User: What is the target, and where does the binder sit on it?

Model: The target is a DUF3617 family protein from Microvirga thermotolerans. The site combines a largely nonpolar patch of strands, a few charged side chains and neighboring loops. All structures and outcomes here are computed predictions, untested by experiment.

User: The target sequence is: MRLRTIRLCIPILLGPVCAATAAEAEPAAFQGAWLEQSLPCDGVYTAVGKGMSFKKPVNIFAPAFIVSGSRLRTPQATCRIRSVRPMGDREVMRLDCANSVATGDVAVQVSASPDGTLRRFFNEDDKTGNVYRRCDR

The starting design, an 85-residue helical minibinder, is: MIEELRKAFEEFKKESSYESKKELAKELKEYIIKNYGQVAVDELATFQGFKDFFDDEKVKEKKGKKYLEKLETALKEIVEELLKQ

Computed backbone of the complex, before any changes:
Amino acid sequence: MRLRTIRLCIPILLGPVCAATAAEAEPAAFQGAWLEQSLPCDGVYTAVGKGMSFKKPVNIFAPAFIVSGSRLRTPQATCRIRSVRPMGDREVMRLDCANSVATGDVAVQVSASPDGTLRRFFNEDDKTGNVYRRCDR
Amino acid sequence: MIEELRKAFEEFKKESSYESKKELAKELKEYIIKNYGQVAVDELATFQGFKDFFDDEKVKEKKGKKYLEKLETALKEIVEELLKQ
Repeated sequence: MRLRTIRLCIPILLGPVCAATAAEAEPAAFQGAWLEQSLPCDGVYTAVGKGMSFKKPVNIFAPAFIVSGSRLRTPQATCRIRSVRPMGDREVMRLDCANSVATGDVAVQVSASPDGTLRRFFNEDDKTGNVYRRCDR
Repeated sequence: MIEELRKAFEEFKKESSYESKKELAKELKEYIIKNYGQVAVDELATFQGFKDFFDDEKVKEKKGKKYLEKLETALKEIVEELLKQ
């Protein structure tokens, strides 16, 4: 009787806490076409419809990636984003990737900056990272 | 330098040996670093297949002859396309 009203209120009171735990890094911050900051966008990207594509012939050596929805494409691979999870001040994207040689699981560490750039880290020991700028706007 | 890469590629095509493959991979890596920086090598090495270009003996031990043939084909095609501009 009174048990039902009390326990039902408890889930409601804890509901906002569960929503707060879903406050992972914003996937929207990673959406777009990205290029290592020392290279010119028009050497790597071209506009196609409302989005960006790699300029043809594709430069497989361009340090670049396109995030669109749950997909991540590089000059070297096409990937599906399986998850994005925080790790300290970084986000770890787990990817299922394929190319002409192999398929594999890949982890990519990034941090979004307020200035609209991304910093790409190649492992946990990489303290400096490399800055990627946006090419799609 | 592009000419060192071309020379290494011609030697690799003549004699597809461990040594000529290692020299080709070395020259390719140096070319990438010079033109795109170390970050480009690191991005290339992030993805399956491409991280194995430079580690032939470890890959042979784990993945076998057919995988090595795919790697060699991919390396050859990439260098061939690069030399065309």

How do they meet?

Model: On binder helix 3, Phe47 rests on the target's Thr74, Ala77, Cys79, Cys97 and Val106, while Val39, Glu43 and Thr46 meet the region around target Arg120 and Tyr132. Binder helices 2 and 5 surround target Phe61, and helix 5 also reaches target Val101. Each trial is compared with the baseline, the best design so far.

User: Trial 1 combines I32L, T46D and E69K. Upgrade or downgrade?

Model: A large predicted downgrade. In the baseline, binder Ile32 lies against target Phe61, Thr46 hydrogen-bonds to target Arg120, and Glu69 has no steady partner. The variant has no reliable placement, and the blame cannot be divided among the swaps.

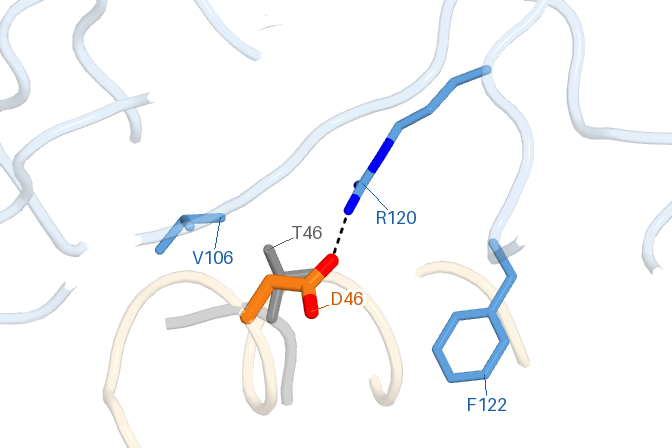
T46D beside target Val106, Arg120 and Phe122, with the old side chain gray, the new one orange and target residues blue. Only one of the repeated predictions is pictured each time, with dashes for its possible hydrogen bonds; only those that persist from model to model count as bonds in the text.

User: Does A74G, in trial 2, loosen the predicted hold?

Model: Yes, the predicted hold is much weaker. Alanine and glycine both just graze target Val101, but glycine may destabilize helix 5. Although binder Phe47 gains contacts, Leu28 leaves target Phe61 and Tyr36 loses its hydrogen bond to target Asn59.

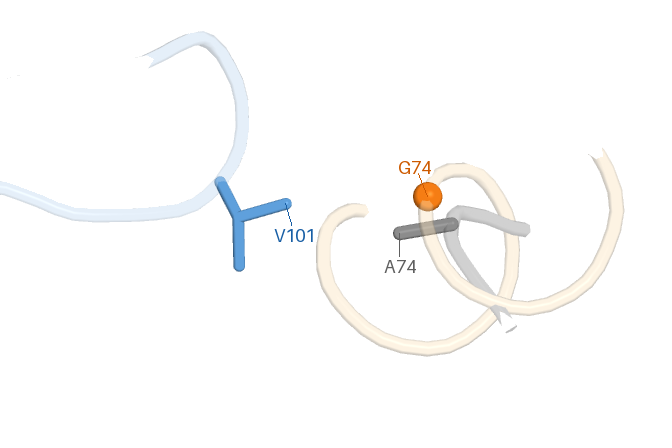
A74G near target Val101.

User: Is weaker binding predicted for D42W in trial 3?

Model: Yes, far weaker binding is predicted. Like aspartate, tryptophan touches target Phe122, but binder Val39 loses that contact, and the Tyr36 bond to target Asn59 disappears. The bulky ring may nudge helix 3 out of position.

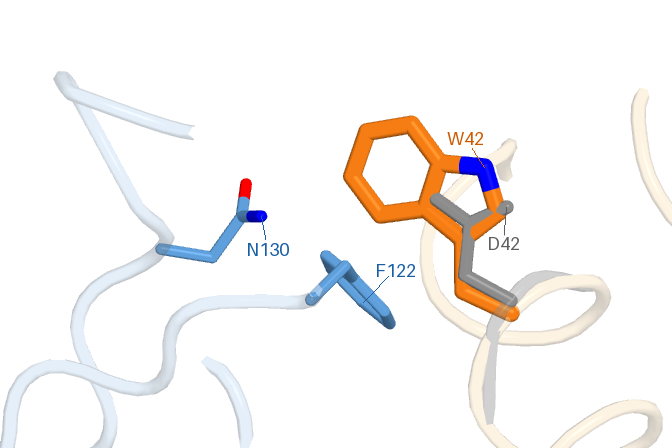
D42W with target Phe122 and Asn130.

User: Is trial 4, E81K, a step up or down?

Model: A long step down in predicted binding. Binder Glu81, on helix 5, only brushes target Pro57, yet lysine leaves the pose uncertain. So faint a contact does not explain the result.

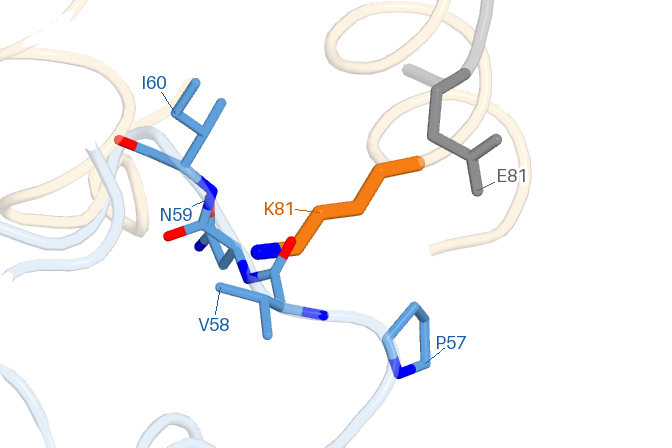
E81K, overlaid on the baseline pose, near target Pro57, Val58, Asn59 and Ile60.

User: Does V39K weaken the modelled grip in trial 5?

Model: Yes, the modelled grip is far weaker. Binder Val39 nestles among target Glu36, Pro63, Phe122, Asn130 and Tyr132, whereas lysine yields no dependable pose. Despite the nearby glutamate, this spot probably suits a compact nonpolar group better than a long charged one.

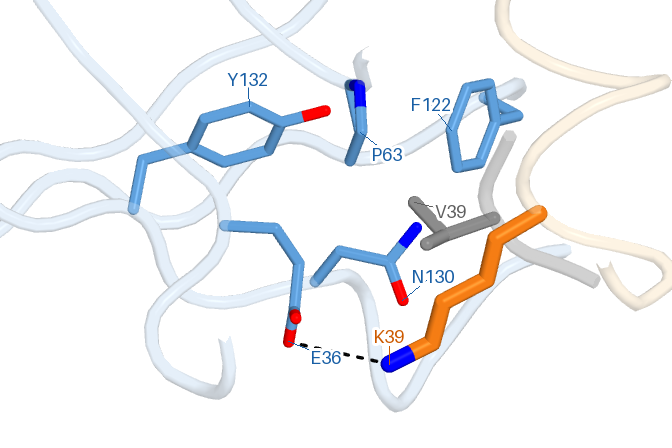
V39K among target Glu36, Pro63, Phe122, Asn130 and Tyr132.

User: Is poorer binding expected from trial 6, I78M?

Model: Yes, much poorer binding is predicted. Binder Ile78, on helix 5, touches target Ile60 and Phe61, while methionine keeps only Phe61. The Tyr36 bond to target Asn59 also goes. Isoleucine's branched shape may fit this loop better than a flexible chain.

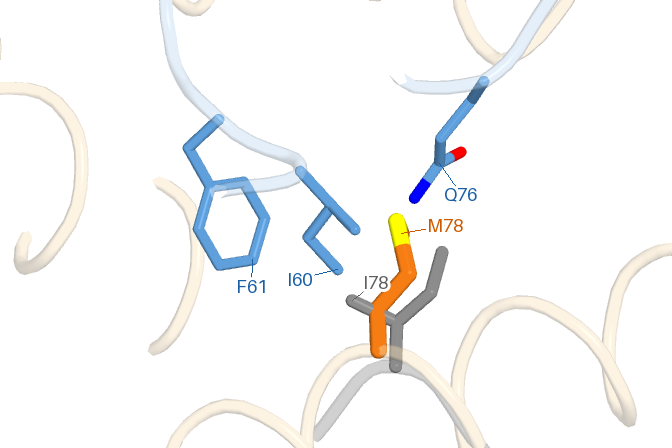
I78M with target Ile60, Phe61 and Gln76.

User: Trial 7 brings Y36R, L44N and K70D. Upgrade or downgrade?

Model: A steep computed downgrade. Binder Tyr36 normally contacts target Asn59 and Phe61, Leu44 leans on target Gln76, and Lys70 hydrogen-bonds to the backbone of target Val101. No clear pose survives, and any of these swaps could be responsible.

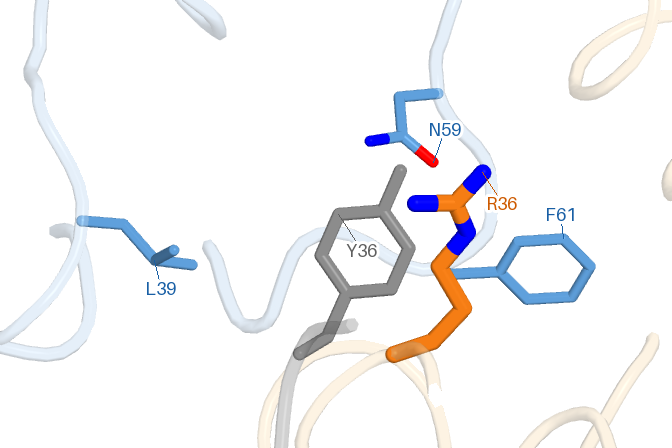
Y36R, overlaid on the baseline pose, near target Leu39, Asn59 and Phe61.

User: Does T46W reduce the computed hold in trial 8?

Model: Yes, the predicted hold drops sharply. The binder's threonine offers a small hydroxyl to target Arg120. With tryptophan the pose becomes unreliable, plausibly because the ring removes that bond and crowds the interface.

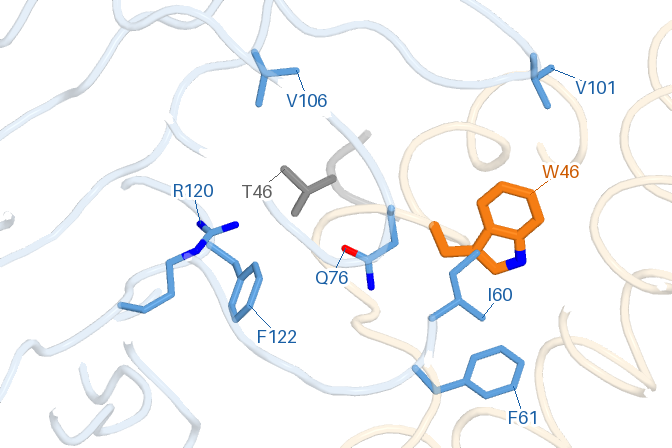
T46W, overlaid on the baseline pose, with target residues including Val106, Arg120 and Phe122.

User: Would E43N, in trial 9, be expected to bind less well?

Model: Yes, far less well in the prediction. Binder Glu43 forms a salt bridge with target Arg120, hydrogen-bonds to Tyr132, and touches Pro63 and Phe122. Asparagine gives no settled pose, probably because it lacks both the charge and the reach.

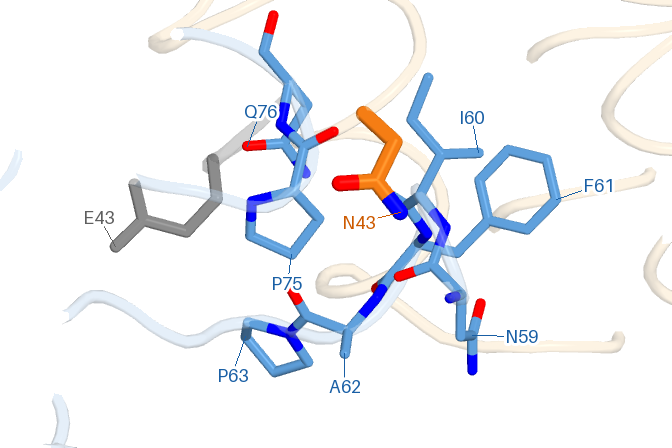
E43N, overlaid on the baseline pose, with target residues including Phe61, Pro63 and Gln76.

User: Is L75I, in trial 10, an upgrade or a downgrade?

Model: A predicted upgrade, and it joins the baseline. Neither leucine nor isoleucine at this helix 5 position steadily touches the target, so contacts do not explain the gain. Altered packing within the binder is one possibility.

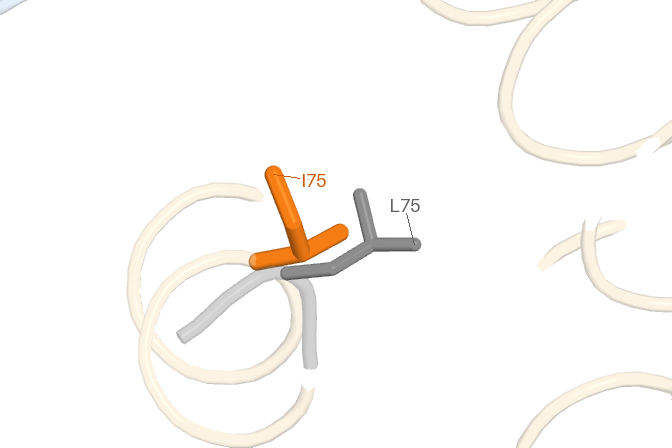
L75I, with no target residue close enough to be drawn.

User: Does E77K loosen the modelled grip in trial 11?

Model: Yes, the computed grip is much looser. Binder Glu77 has no regular partner, while lysine hydrogen-bonds to target Ser100. However, the pose shifts: binder Val39 loses target Phe122 and Tyr132, and Glu43 also loses Phe122. The new bond seems to come at the expense of helix 3.

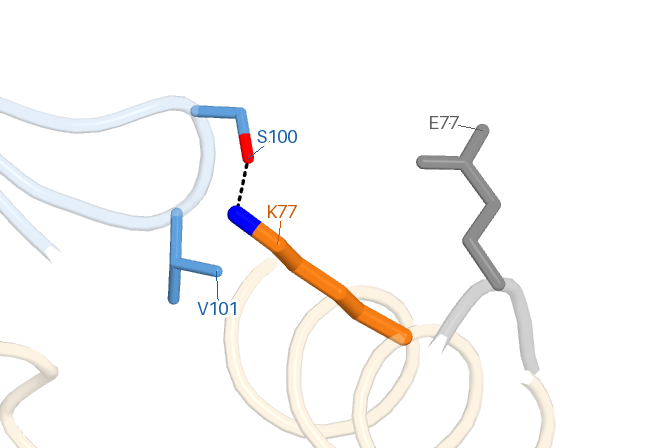
E77K beside target Ser100 and Val101.

User: Is weaker binding expected with Y36Q in trial 12?

Model: Yes, much weaker binding is predicted. Binder Tyr36, on helix 2, lies against target Leu39, Asn59 and Phe61 and hydrogen-bonds to Asn59. Glutamine can hydrogen-bond too, yet gives no convincing pose, suggesting that the aromatic surface matters.

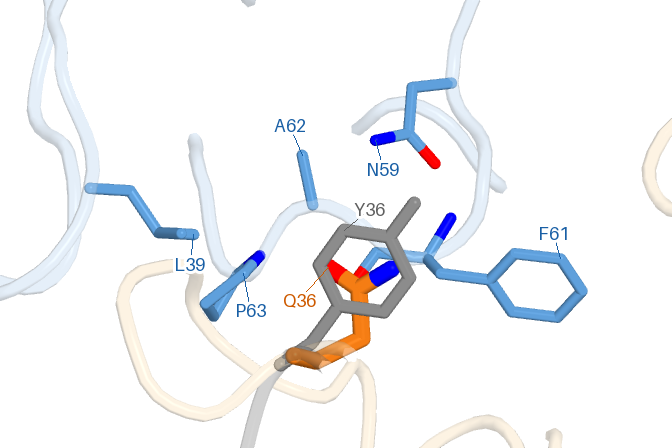
Y36Q, overlaid on the baseline pose, with target residues including Leu39, Asn59 and Phe61.

User: Trial 13 combines A74G, E81L and L82I. Up or down?

Model: Far down in predicted binding. In the baseline, binder Ala74 skims target Ser100 and Val101, Glu81 has no lasting contact, and Leu82 meets target Phe61. The variant's placement is uncertain. Glycine is a suspect after trial 2, but nothing here isolates it.

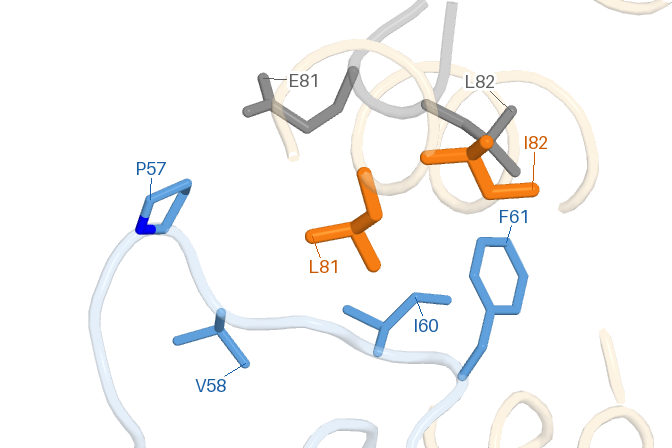
E81L and L82I, overlaid on the baseline pose, near target Pro57, Val58, Ile60 and Phe61.

User: Do D42N, E61K and L82I reduce the computed hold in trial 14?

Model: No, the predicted hold is firmer, and all three join L75I in the baseline. Binder Asn42 keeps the contact with target Phe122, and Ile82 the one with target Phe61. Binder position 61, on helix 4, has no steady contact either way. Binder Phe47 gains target Gln76 and Leu95, and Gln48 gains Gln76, while Val39 and Glu43 release Phe122 and Phe50 releases Gln76. Helix 3 may be better seated, but no single swap can take the credit.

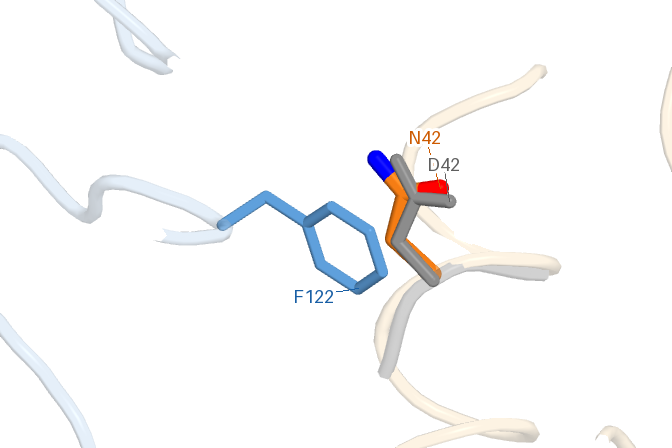
D42N beside target Phe122.

User: Is the trial 15 variant, with N42Y, E43K and L71F, predicted to bind less well?

Model: Yes, far weaker binding is expected. Binder Asn42 touches target Phe122, Glu43 pairs with target Arg120, and Leu71 meets target Val101. The variant finds no reliable pose. Lysine facing arginine could be repulsive, though the added rings may also contribute.

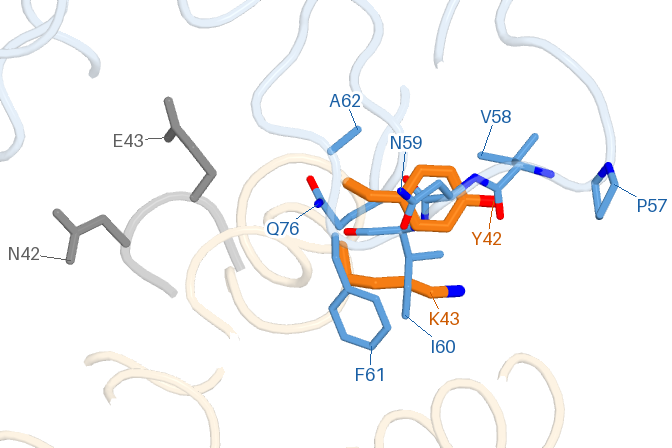
N42Y and E43K, overlaid on the baseline pose, with target residues including Asn59, Ile60 and Phe61.

User: Trial 16 puts A74G alone into this baseline. Upgrade or downgrade?

Model: A large predicted downgrade. The binder's alanine only grazes target Ser100 and Val101, yet glycine leaves the pose in doubt. This again suggests that alanine helps by supporting the helix.

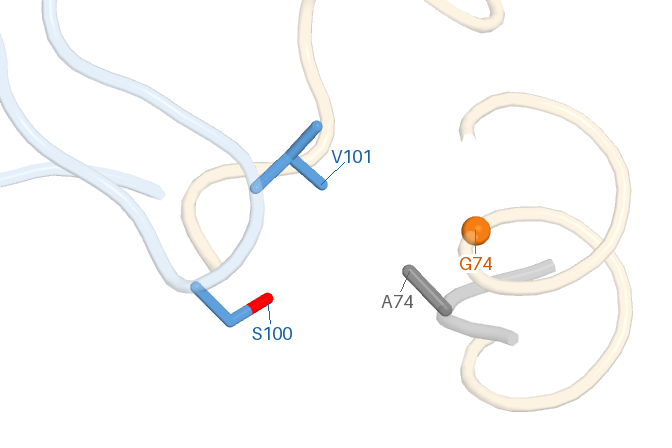
A74G, overlaid on the baseline pose, near target Ser100 and Val101.

User: Does T46E weaken the predicted hold in trial 17?

Model: Yes, the modelled hold is far weaker. The binder's threonine hydrogen-bonds to target Arg120, whereas glutamate merely brushes Arg120 and Val106 and forms no salt bridge. Binder Val39 and Glu43 regain target Phe122, while Phe47 trades target Gln76 for Arg120. Size and geometry appear to matter more here than opposite charge.

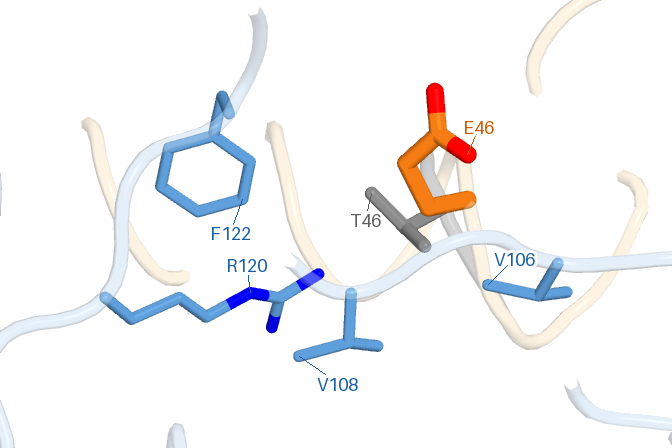
T46E with target Val106, Val108, Arg120 and Phe122.

User: Is poorer binding expected from trial 18, with T46I, K70M and I82L?

Model: Yes, much poorer binding is predicted. In the baseline, binder Thr46 bonds to target Arg120, Lys70 lies on target Val101, and Ile82 on target Phe61. No trustworthy pose emerges. Losing the threonine hydroxyl fits the other results at position 46, but these swaps cannot be separated.

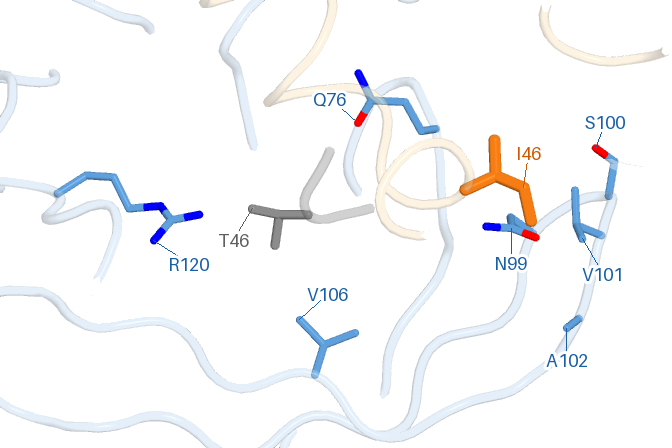
T46I, overlaid on the baseline pose, with target residues including Val101, Val106 and Arg120.

User: Which design is best overall?

Model: The one from trial 14, carrying D42N, E61K, L75I and L82I. It is predicted to bind better than the start, with a confidently modelled interface.

Its sequence is: MIEELRKAFEEFKKESSYESKKELAKELKEYIIKNYGQVAVNELATFQGFKDFFDDEKVKKKKGKKYLEKLETAIKEIVEEILKQ

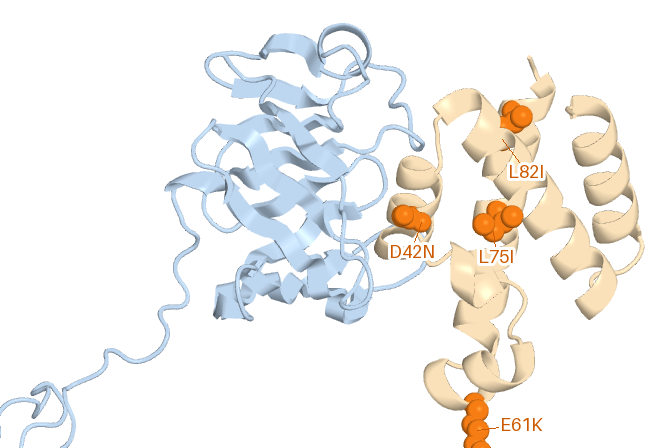
The final complex, with the target pale blue, the binder pale orange and side chains that differ from the start as orange spheres.

User: What does this target want from a binder?

Model: The predictions favor helix 3 lying across the strands. Binder Phe47, though never swapped, appears to be the anchor, meeting a nonpolar patch that includes target Leu72, Leu95, Val106 and Val108. Nearby, they favor compact valine at binder position 39, glutamate at 43 for target Arg120 and Tyr132, and threonine at 46 for its hydrogen bond to Arg120.

On the loops, the favored design surrounds target Phe61 with aromatic Tyr36 and aliphatic Ile32, Leu44, Ile78 and Ile82, and covers target Val101 with Tyr67, Lys70 and Leu71. Away from the main contacts, it keeps Ala74 and gains Ile75.

The predictions argue against tryptophan at binder position 42 or 46, glutamate at 46, lysine at 39, 77 or 81, shorter polar side chains at 36 or 43, methionine at 78, and glycine at 74.